# Nanobody variants against a DUF481 domain-containing protein

The target was a DUF481 domain-containing protein from Verrucomicrobiota.

Target sequence: MKYLAGLGGIFCACSSVAFAEVDSEIPLGIEAVTGLRTDYVHRGFQLAESALDFQLEAEIILSNNNSLSLGFAHLSESGEDFNETWSYLEFSHSFNKHLTSGASFTYRDRNESILQGGFDLGLFTSYSINDVWRWRNELNFDLGVDGVYLNTELEWSQIISNKSFVTIKAGLSWVSEYLERDGLNDFHTRLTYTYALSDQVSFTPFIGSSIQIEDKDADDILYGGLWFEVIF

Starting nanobody: EVQLVESGGGLVQAGGSLRLSCAASGFKFGFYDMDWYRQAPGKQRVVVASITNLGAIDYSNSVKGRFTISRDNAKNTVYLQMNSLKPEDTAVYYCAATRRLRHGWIVEYWGQGTQVTVSS

Folding the sequences together gives this model.
Amino acid sequence: MKYLAGLGGIFCACSSVAFAEVDSEIPLGIEAVTGLRTDYVHRGFQLAESALDFQLEAEIILSNNNSLSLGFAHLSESGEDFNETWSYLEFSHSFNKHLTSGASFTYRDRNESILQGGFDLGLFTSYSINDVWRWRNELNFDLGVDGVYLNTELEWSQIISNKSFVTIKAGLSWVSEYLERDGLNDFHTRLTYTYALSDQVSFTPFIGSSIQIEDKDADDILYGGLWFEVIF
Amino acid sequence: EVQLVESGGGLVQAGGSLRLSCAASGFKFGFYDMDWYRQAPGKQRVVVASITNLGAIDYSNSVKGRFTISRDNAKNTVYLQMNSLKPEDTAVYYCAATRRLRHGWIVEYWGQGTQVTVSS
């Protein structure tokens, strides 16, 4: 299971490991995603509208039960000054067929945002109930805002055909000292439909929501978009 | 071209052993979960053994203690060691590879199968 928030910061800066030639005996998997969306929502905060994004992730299998992912992402608001660049490292350990846990270290650089960027330390656990249902939990210490974010999600995924896949996620989050929020933060959902154009290329229209709970002044958000994905 | 090719099937007497191999090509084997399935005549295909890309292993109750799954990522091969075979183990055995990607994409490949027949 991979950390898919796509919200990374630079750890050890421009780490050449992500772009360096890996030892031929170590398997390296690469995913690249580009897309557009009507809104960019991060942890229940709307940070941008009409945004374009690019994401690149490399995964390295270290040994039995252990993997390391390195990621880079950039998002920019169309026609506006907002942008965000992030990079991350994610270590994952598989305890059994169902249970994976890990830790992440992320750096986010944001301009013109209510949510200050910086380092973020994460812990996650993912439990595959069966082939269809997964339960994910994450805890993040966001050093940019000196806040804590806790999230729990339930995911339903179904293979519709050899080339078609549907995923529905729903989750709740809690925060502590996260900007001006403290308590039950949002209820959020996402529905995706993925179509594989080939063994290496797919596209995914999506819609999602974030229903604000603790911050009574914040608007609920409904968003949509499209991702185009290539694997190597 | 993606290929999964099973081998090692055949006819064996009850109580005997067989070792199945599934050789993979055309994709990054180390990132895929590997499963052995079997399909007995007139029955649905069912999983008998699983090994994740990170090495976590699971068995169905009907084969636990008798079958052993393993993988060799350097050779792009998954194995099923079948000991103490019973006539009930007679089936076509398939290997399958699965990789769950971001955004809900699930890449899945199947082999063509190899026959295992266990005589009384």
């Amino acid at each position: 299971m991979k950390y898919l928030a796509g919200l990374g910061g630079i750890f050890c800066a421009c780490s050449s490991v992500a772009f360096a030639e890996v030892d031929s005996e170590i398997p390296l998997g690469i995913e690249a995603v580009t897309g557009l969306r009507t809104d960019y929502v991060h942890r229940g905060f709307q940070l941008a509208e009409s945004a374009l994004d690019f994401q690149l992730e490399a995964e390295i299998i270290l040994s039995n039960n252990n993997s390391l992912s390195l990621g880079f992402a950039h998002l920019s608001e169309s026609g506006e000054d907002f942008n965000e660049t992030w990079s991350y490292l994610e270590f994952s350990h598989s305890f059994n067929k169902h249970l994976t846990s890990g830790a992440s270290f992320t750096y986010r650089d944001r301009n013109e945002s209510i949510l200050q960027g910086g380092f973020d330390l994460g812990l996650f656990t993912s439990y595959s109930i069966n082939d269809v249902w997964r339960w994910r939990n994450e805890l993040n210490f966001d050093l940019g805002v000196d806040g804590v974010y806790l999230n729990t999600e339930l995911e339903w995924s179904q293979i519709i055909s050899n080339k078609s896949f549907v995923t529905i996620k729903a989750g709740l989050s809690w925060v502590s000292e996260y900007l001006e929020r403290d308590g039950l933060n949002d209820f959020h959902t996402r529905l995706t439909y993925t179509y594989a154009l080939s063994d290496q290329v797919s596209f995914t229209p999506f819609i999602g929501s974030s229903i604000q709970i603790e911050d009574k002044d914040a608007d609920d958000i409904l968003y949509g978009g499209l991702w185009f994905e290539v694997i190597f | 071209e993606v290929q999964l090719v099973e081998s090692g099937g055949g006819l064996v007497q009850a109580g005997g052993s067989l070792r199945l191999s599934c050789a993979a090509s055309g994709f990054k084997f180390g990132f895929y979960d590997m499963d052995w399935y079997r399909q007995a005549p007139g029955k649905q295909r069912v999983v008998v053994a699983s090994i994740t890309n990170l090495g976590a292993i699971d068995y169905s109750n009907s084969v636990k203690g008798r079958f052993t799954i393993s993988r060799d990522n350097a050779k792009n091969t998954v194995y099923l060691q079948m000991n103490s075979l019973k006539p009930e183990d007679t089936a076509v055995y398939y290997c399958a590879a699965t990789r769950r990607l971001r955004h809900g994409w699930i890449v899945e490949y199947w082999g063509q199968g190899t026959q295992v027949t266990v005589s009384s």

All structures and binding outcomes here are computed predictions, with no experiment behind them.

## 1. R102G

Arg102, in the nanobody's CDR3, formed a salt bridge with target Glu31 and a hydrogen bond with target Gln55. With R102G, the design was expected to be a much weaker binder, and the starting sequence remained the baseline. Glycine only grazed the target, and neighbouring binder His103 lost its backbone hydrogen bond to target Thr194. Removing a long, positive side chain probably cost the loop an anchor on this acidic surface.

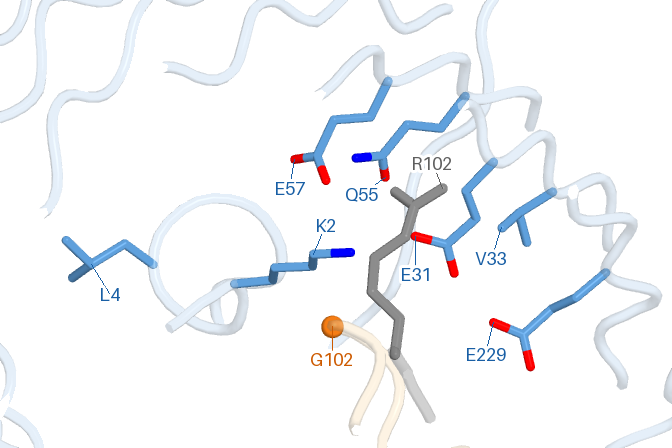
R102G near target Glu31, Gln55 and Glu57, with the old side chain gray, the new residue orange and target residues blue. These views use one predicted model apiece and draw its polar contacts as dashes; some don't hold up in repeat predictions, and the text doesn't count them.

## 2. K28N+D58E+H103T

Lys28 in CDR1 hydrogen-bonded to the target's Leu28 backbone and lay against its Phe232. Asp58 in CDR2 touched target Lys97, and His103 contacted target Val33, Trp227 and Thr194. The variant was expected to be a much weaker binder and was dropped. It could not be placed reliably on the target, so contacts offered no explanation.

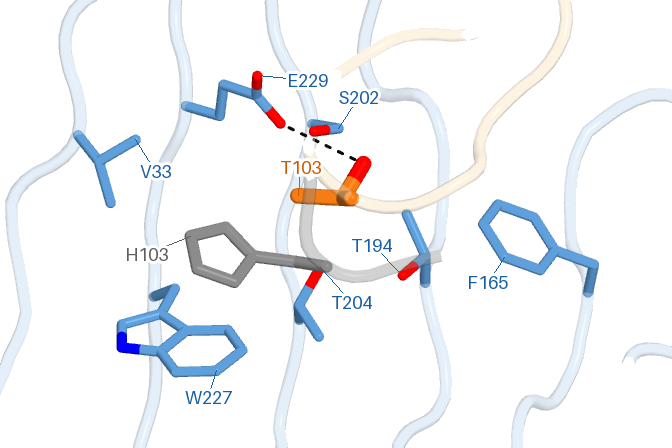
H103T with target Val33, Thr194, Trp227 and Glu229.

## 3. G30S+L54V+Y109N

Leu54 in CDR2 rested on target Ile61, Asn65 and Ser94, while Gly30 in CDR1 and Tyr109 in CDR3 had only marginal contacts. A much weaker binder was expected, leaving the baseline unchanged. Val54 kept the backbone hydrogen bond and packing with Asn65 but no longer reached Ile61 or Ser94. Ser30 and Asn109 contributed little, and CDR3 lost hydrogen bonds to target Asp131 and Thr194. Valine may have been too short, although its effect was not isolated.

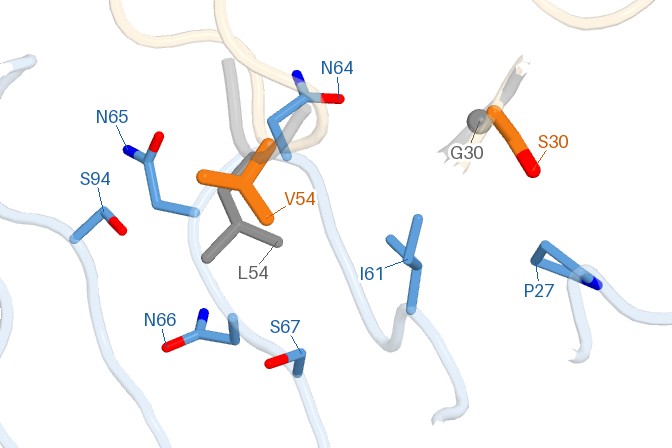
L54V and G30S with target Pro27, Ile61, Asn65 and Ser94.

## 4. F31M

Phe31 in CDR1 covered target Pro27, Leu28, Gly29, Glu59 and Ile61. The F31M variant was expected to be a stronger binder and became the baseline. Methionine covered the same patch, while binder His103 gained a hydrogen bond to target Gln55 and binder Tyr109 settled against target Asp199. A flexible hydrophobic chain may have fitted this surface better than a rigid ring.

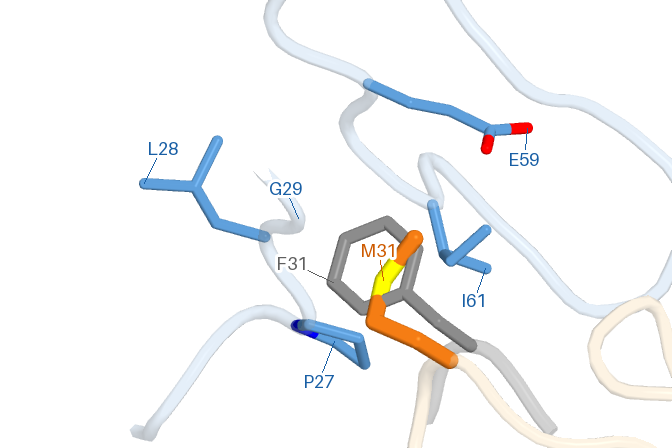
F31M with target Pro27, Leu28, Gly29, Glu59 and Ile61.

## 5. L54D+D58N+I106V

Binder Leu54 lay by target Ile61 and Asn65, Asp58 by target Lys97, and Ile106 in CDR3 against target Ile159 and Phe165. This combination was expected to be a much weaker binder and was not kept. No dependable binding arrangement emerged. Placing a charge near Ile61 and shortening a hydrophobic contact were both plausible costs.

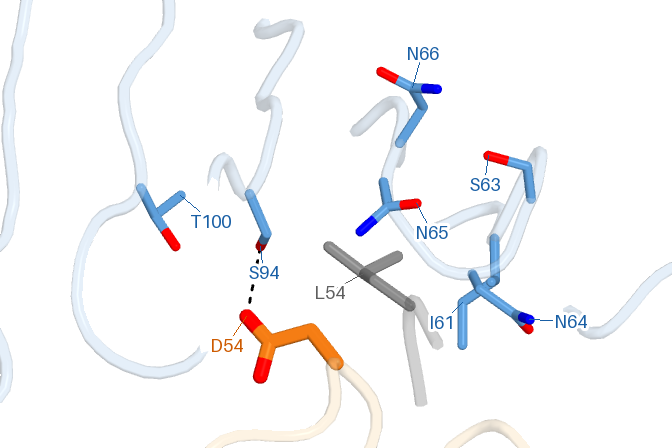
L54D with target Ile61, Asn65 and Ser94.

## 6. R102G+E108R+Y109W

In this baseline, Arg102 bonded to target Gln55 and paired with target Glu57. Further along CDR3, Glu108 brushed target Ile159 and Tyr109 rested on target Asp199. The expectation was a much weaker binder, so the baseline stood. Arg108 packed against Ile159 and Trp109 against Asp199, but Gly102 made neither polar interaction. Since R102G alone had been damaging, it was the likeliest cause.

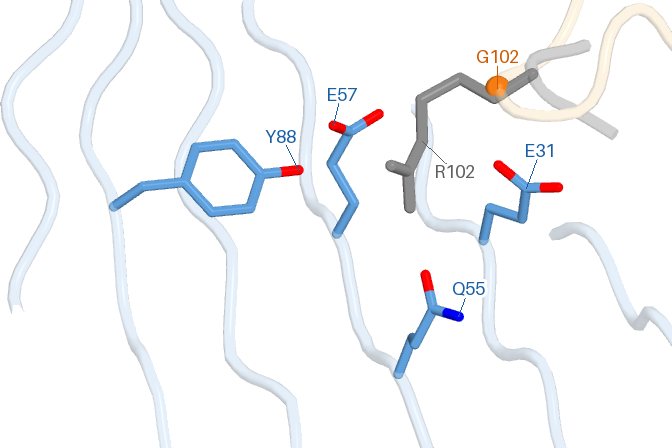
R102G with target Glu31, Gln55, Glu57 and Tyr88.

## 7. I106L

Binder Ile106 sat against the target's hydrophobic Ile159 and Phe165. I106L was expected to give a weaker binder and was set aside. Leucine kept both partners, while binder Arg100 exchanged its hydrogen bond to the target's Asp131 backbone for bonds to target Glu155 and Ser157. The contacts did not clearly explain the decline, though isoleucine's branching may have suited the loop better.

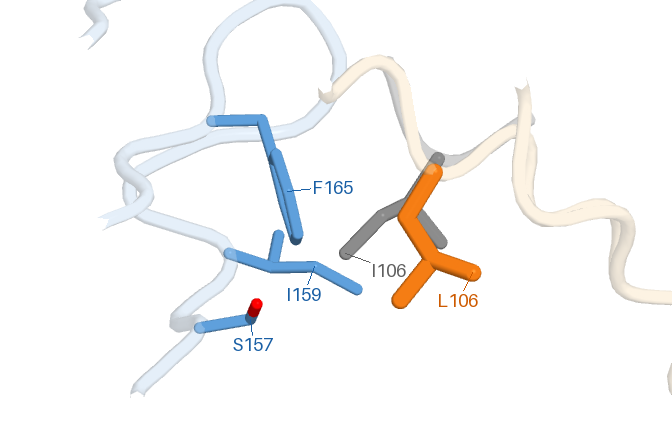
I106L with target Ser157, Ile159 and Phe165.

## 8. D58E

Binder Asp58 leaned on Lys97 in a target loop. Lengthening it by D58E was expected to make a weaker binder, and aspartate stayed. Glutamate kept the Lys97 contact and added a hydrogen bond to target His98, while binder Trp105 lost contact with target Asp199. The cause was unclear, but an added hydrogen bond did not ensure a better prediction.

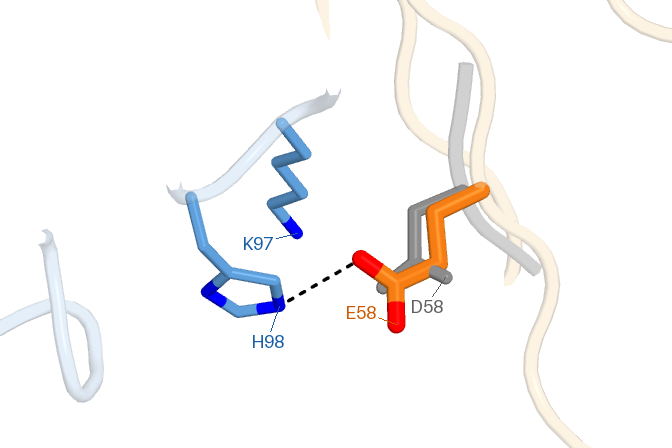
D58E with target Lys97 and His98.

## 9. M31V+L54H+D58Y

Binder Met31 and Leu54 both touched target Ile61 and the surface around it, and Asp58 met target Lys97. The variant was expected to be a much weaker binder and was discarded. Its position on the target was uncertain. A shorter side chain at 31 and bulky rings in CDR2 might each have disturbed the fit.

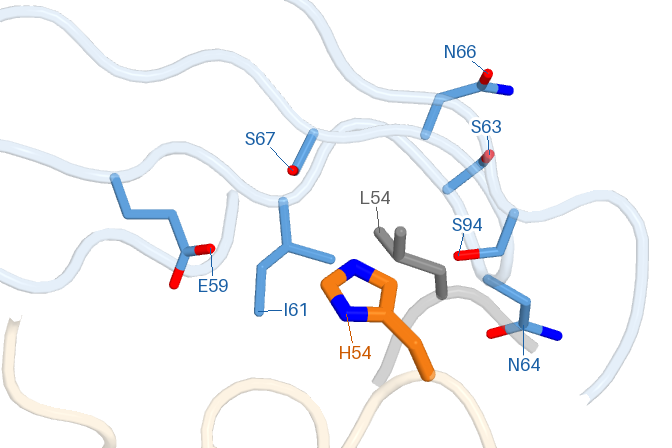
L54H with target Glu59, Ile61, Ser67 and Ser94.

## 10. N53M

Asn53 in CDR2 scarcely reached target Ile61. With N53M, a much weaker binder was expected, and the baseline held. Methionine did pack against Ile61, but in CDR3 Leu101 lost target Glu31 and Ile106 lost target Ile159. The local gain may have come at the expense of how CDR3 was seated.

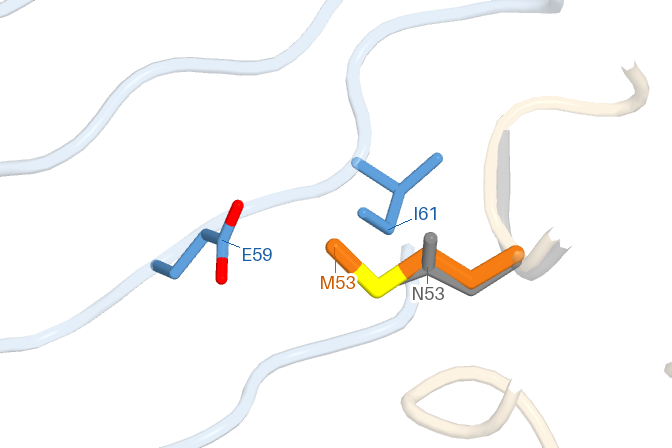
N53M with target Glu59 and Ile61.

## 11. K28N+A56P+H103T

Binder Lys28 contacted target Leu28 and Phe232, and Ala56 in CDR2 touched target Asn96. Binder His103 lay on target Val33 and Trp227 and bonded to target Gln55. This variant was expected to be a stronger binder, and its substitutions joined F31M in the baseline.

Asn28 hydrogen-bonded to the backbones of both Leu28 and Phe232, and Pro56 spread across target Asn65, Ser94 and Asn96. Thr103 kept the hydrophobic contacts and bonded to target Glu229, while binder Arg99 also reached the Phe232 backbone. Compact polar groups and a stiffer CDR2 may have improved the fit. K28N and H103T had fared badly in variant 2, which carried D58E and lacked F31M and A56P, so the accompanying residues evidently mattered.

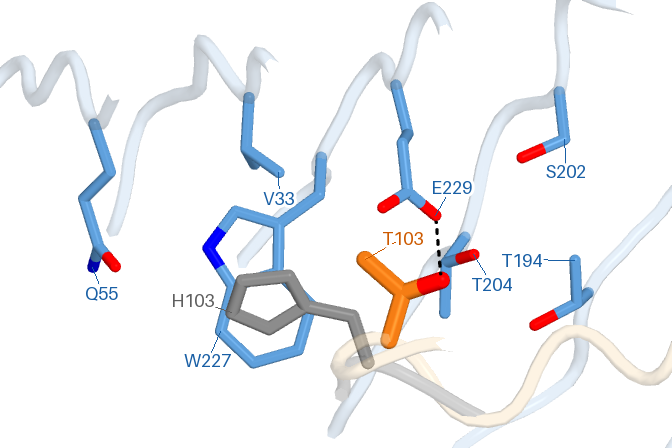
H103T with target Val33, Gln55, Trp227 and Glu229.

## 12. D58E+R100I+W105F

Binder Asp58 touched target Lys97. Arg100 in CDR3 bonded to target Asp131 and Ser157, despite the like charge of target Arg134 nearby. Trp105 filled a broad target site including Phe165, Thr194, Ala196, Asp199 to Ser202, and Ile231. The result was expected to be a much weaker binder and was rejected.

Glu58 formed a salt bridge with Lys97, but Ile100 had no stable partner, Phe105 covered only part of the tryptophan site, and the nanobody shifted. All three substitutions could have contributed, D58E having already been unfavorable alone.

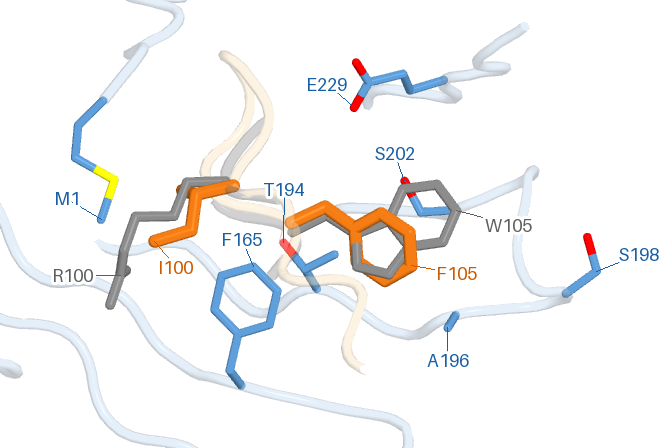
W105F and R100I with target Phe165, Thr194, Ala196 and Ser202.

## 13. N53M+G55T+T103W

In CDR2, Asn53 and Gly55 lightly touched target Ile61 and Asn65, respectively. Binder Thr103 nestled among target Val33, Trp227 and Glu229. A much weaker binder was expected, and nothing was carried forward. No trustworthy complex was obtained. Tryptophan may have been too large for the threonine site, and N53M had been harmful by itself.

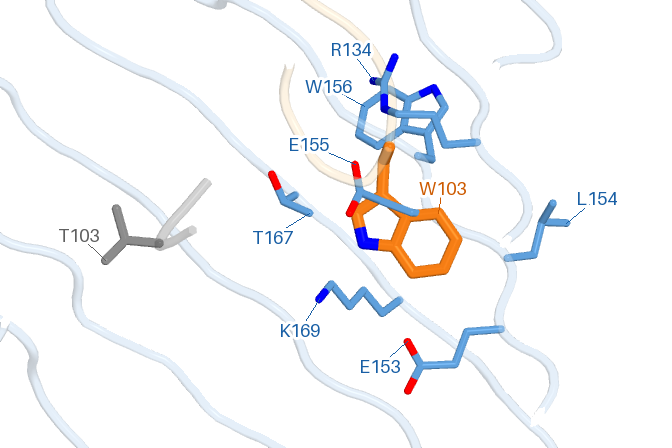
T103W, with the variant laid onto the baseline's pose, and target Arg134, Glu155, Trp156 and Thr167.

## 14. L54D+G55P+V107W

Binder Leu54 contacted target Ile61, Asn65, Ser67 and Ser94. Gly55 grazed target Asn65, and Val107 in CDR3 grazed target Ile231. The variant was expected to be a much weaker binder, so the baseline remained.

The nanobody moved: Asp54 bonded to target Asn64 and Ser94, Pro55 met target Lys97, and Trp107 gained broad packing around target Asp199. Binder Ser50 and Thr52 lost their hold on Lys97. The new charge and proline may have rearranged CDR2 at a cost that the extra packing could not repay.

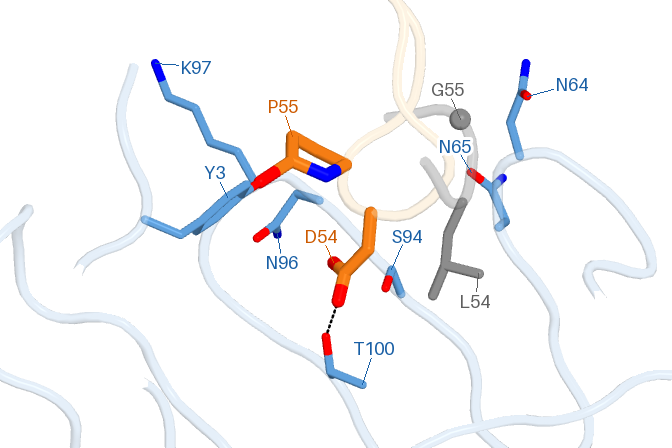
L54D and G55P with target Asn64, Asn65, Ser94 and Lys97.

## 15. W105L+I106L+E108L

Binder Trp105 occupied its broad site, Ile106 touched target Ile159 and Phe165, and Glu108 also touched Ile159. Leucine at all three positions was expected to make a much weaker binder and was not adopted. Leu105 reached only target Phe165, Thr194 and Glu229. Leu106 lost Ile159, though Leu108 kept it, and binder Arg102 lost its bonds to target Glu31. Underfilling the tryptophan site probably added to the cost already seen for I106L.

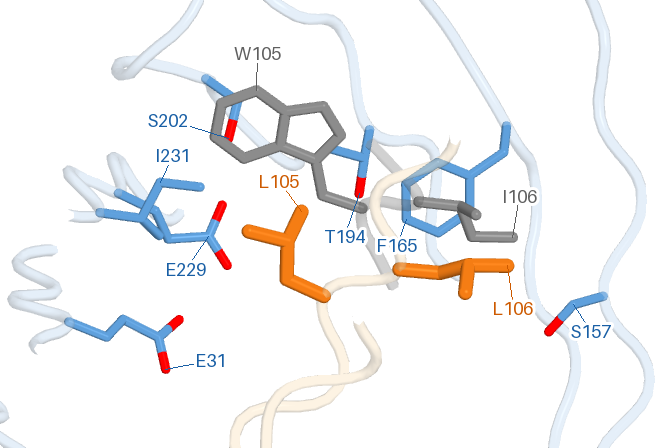
W105L and I106L with target Phe165, Thr194, Ser202 and Ile231.

## 16. R100K+L101D+G104A

In CDR3, Arg100 bonded to target Asp131 and Ser157, Leu101 lay on target Glu31, Glu229 and Ile231, and Gly104 made only faint contacts. The design was expected to be a much weaker binder and was dropped. Lys100 traded those hydrogen bonds for a salt bridge with target Glu155, and Ala104 touched target Thr167. Asp101 sat close to both Glu31 and Glu229, and binder Arg102 lost its bonds to Glu31. Repulsion among the acids was a likely contributor.

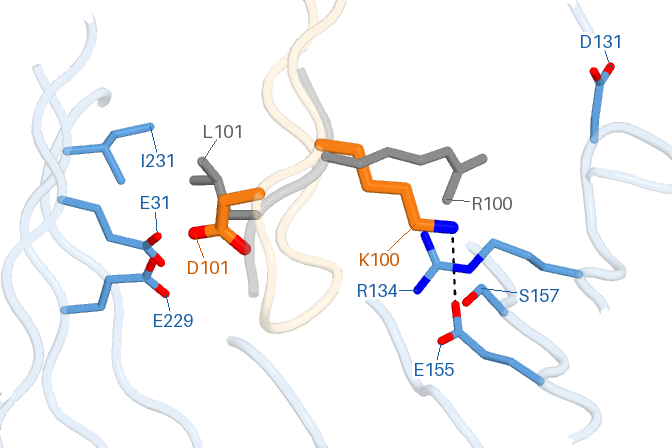
R100K and L101D with target Glu31, Arg134, Glu155 and Glu229.

## 17. N53K+L101T+V107L

Binder Asn53 and Val107 only just reached target Ile61 and Ile231, respectively, while Leu101 lay on target Glu31, Glu229 and Ile231. The variant was expected to be a stronger binder and became the baseline.

Lys53 packed along Ile61 and formed a salt bridge with target Glu59, which methionine could not have done. Thr101 hydrogen-bonded to Glu229, and the longer Leu107 settled on Ile231. These gains apparently outweighed binder Leu54 losing Ile61 and Arg102 losing its Glu31 salt bridge. A better match to the acidic surface was plausible, though no substitution could be credited alone.

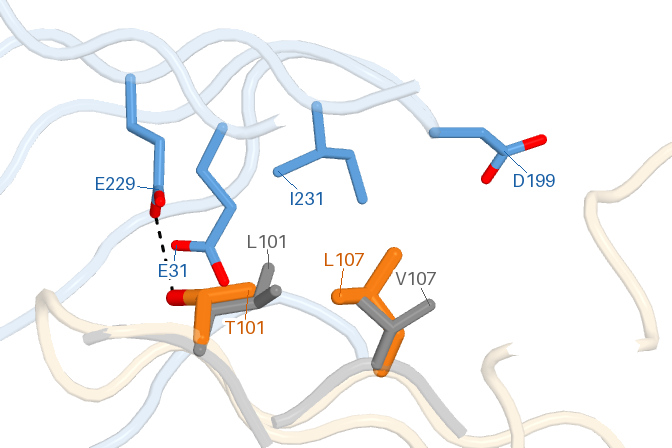
L101T and V107L with target Glu31, Asp199, Glu229 and Ile231.

## The resulting design

Variant 17 was the best overall. It carried K28N+F31M+N53K+A56P+L101T+H103T+V107L and was expected to be a much stronger binder than the start, with a confidently predicted interface.

Final nanobody: EVQLVESGGGLVQAGGSLRLSCAASGFNFGMYDMDWYRQAPGKQRVVVASITKLGPIDYSNSVKGRFTISRDNAKNTVYLQMNSLKPEDTAVYYCAATRRTRTGWILEYWGQGTQVTVSS

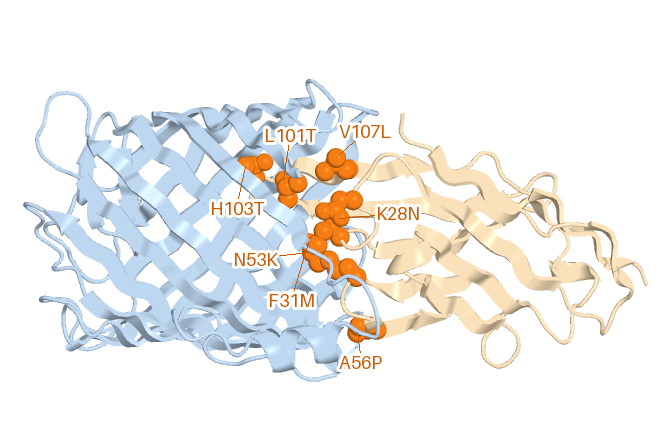
The final complex, with the target pale blue, the nanobody pale orange and side chains that differ from the start as orange spheres.

## What the predictions favored

Across the target's acidic strands, the predictions favored positive or neutral polar side chains. Binder Arg102 paired with target Glu57, Lys53 with target Glu59, and Thr101 and Thr103 bonded to target Glu229. Of these, only Arg102 was supported by a single substitution.

The hydrophobic patches favored particular shapes: a large Trp105 between target Phe165 and Ile231, Ile106 on target Ile159, Leu107 on Ile231, and a flexible Met31 beside target Pro27 and Ile61. Around them, the best design used Asn28, Arg99 and Arg100 to bond to the target backbone. Its Leu54 and Pro56 packed near target Asn65, and its Ser50, Thr52 and Asp58 held target Lys97.

The clearest substitutions to avoid were R102G and N53M, followed by I106L and D58E. Combined variants also argued, less directly, against acids at binder positions 54 and 101, smaller side chains at 105, and replacing Arg100. New contacts often failed to improve the prediction when established ones in CDR2 or CDR3 were lost.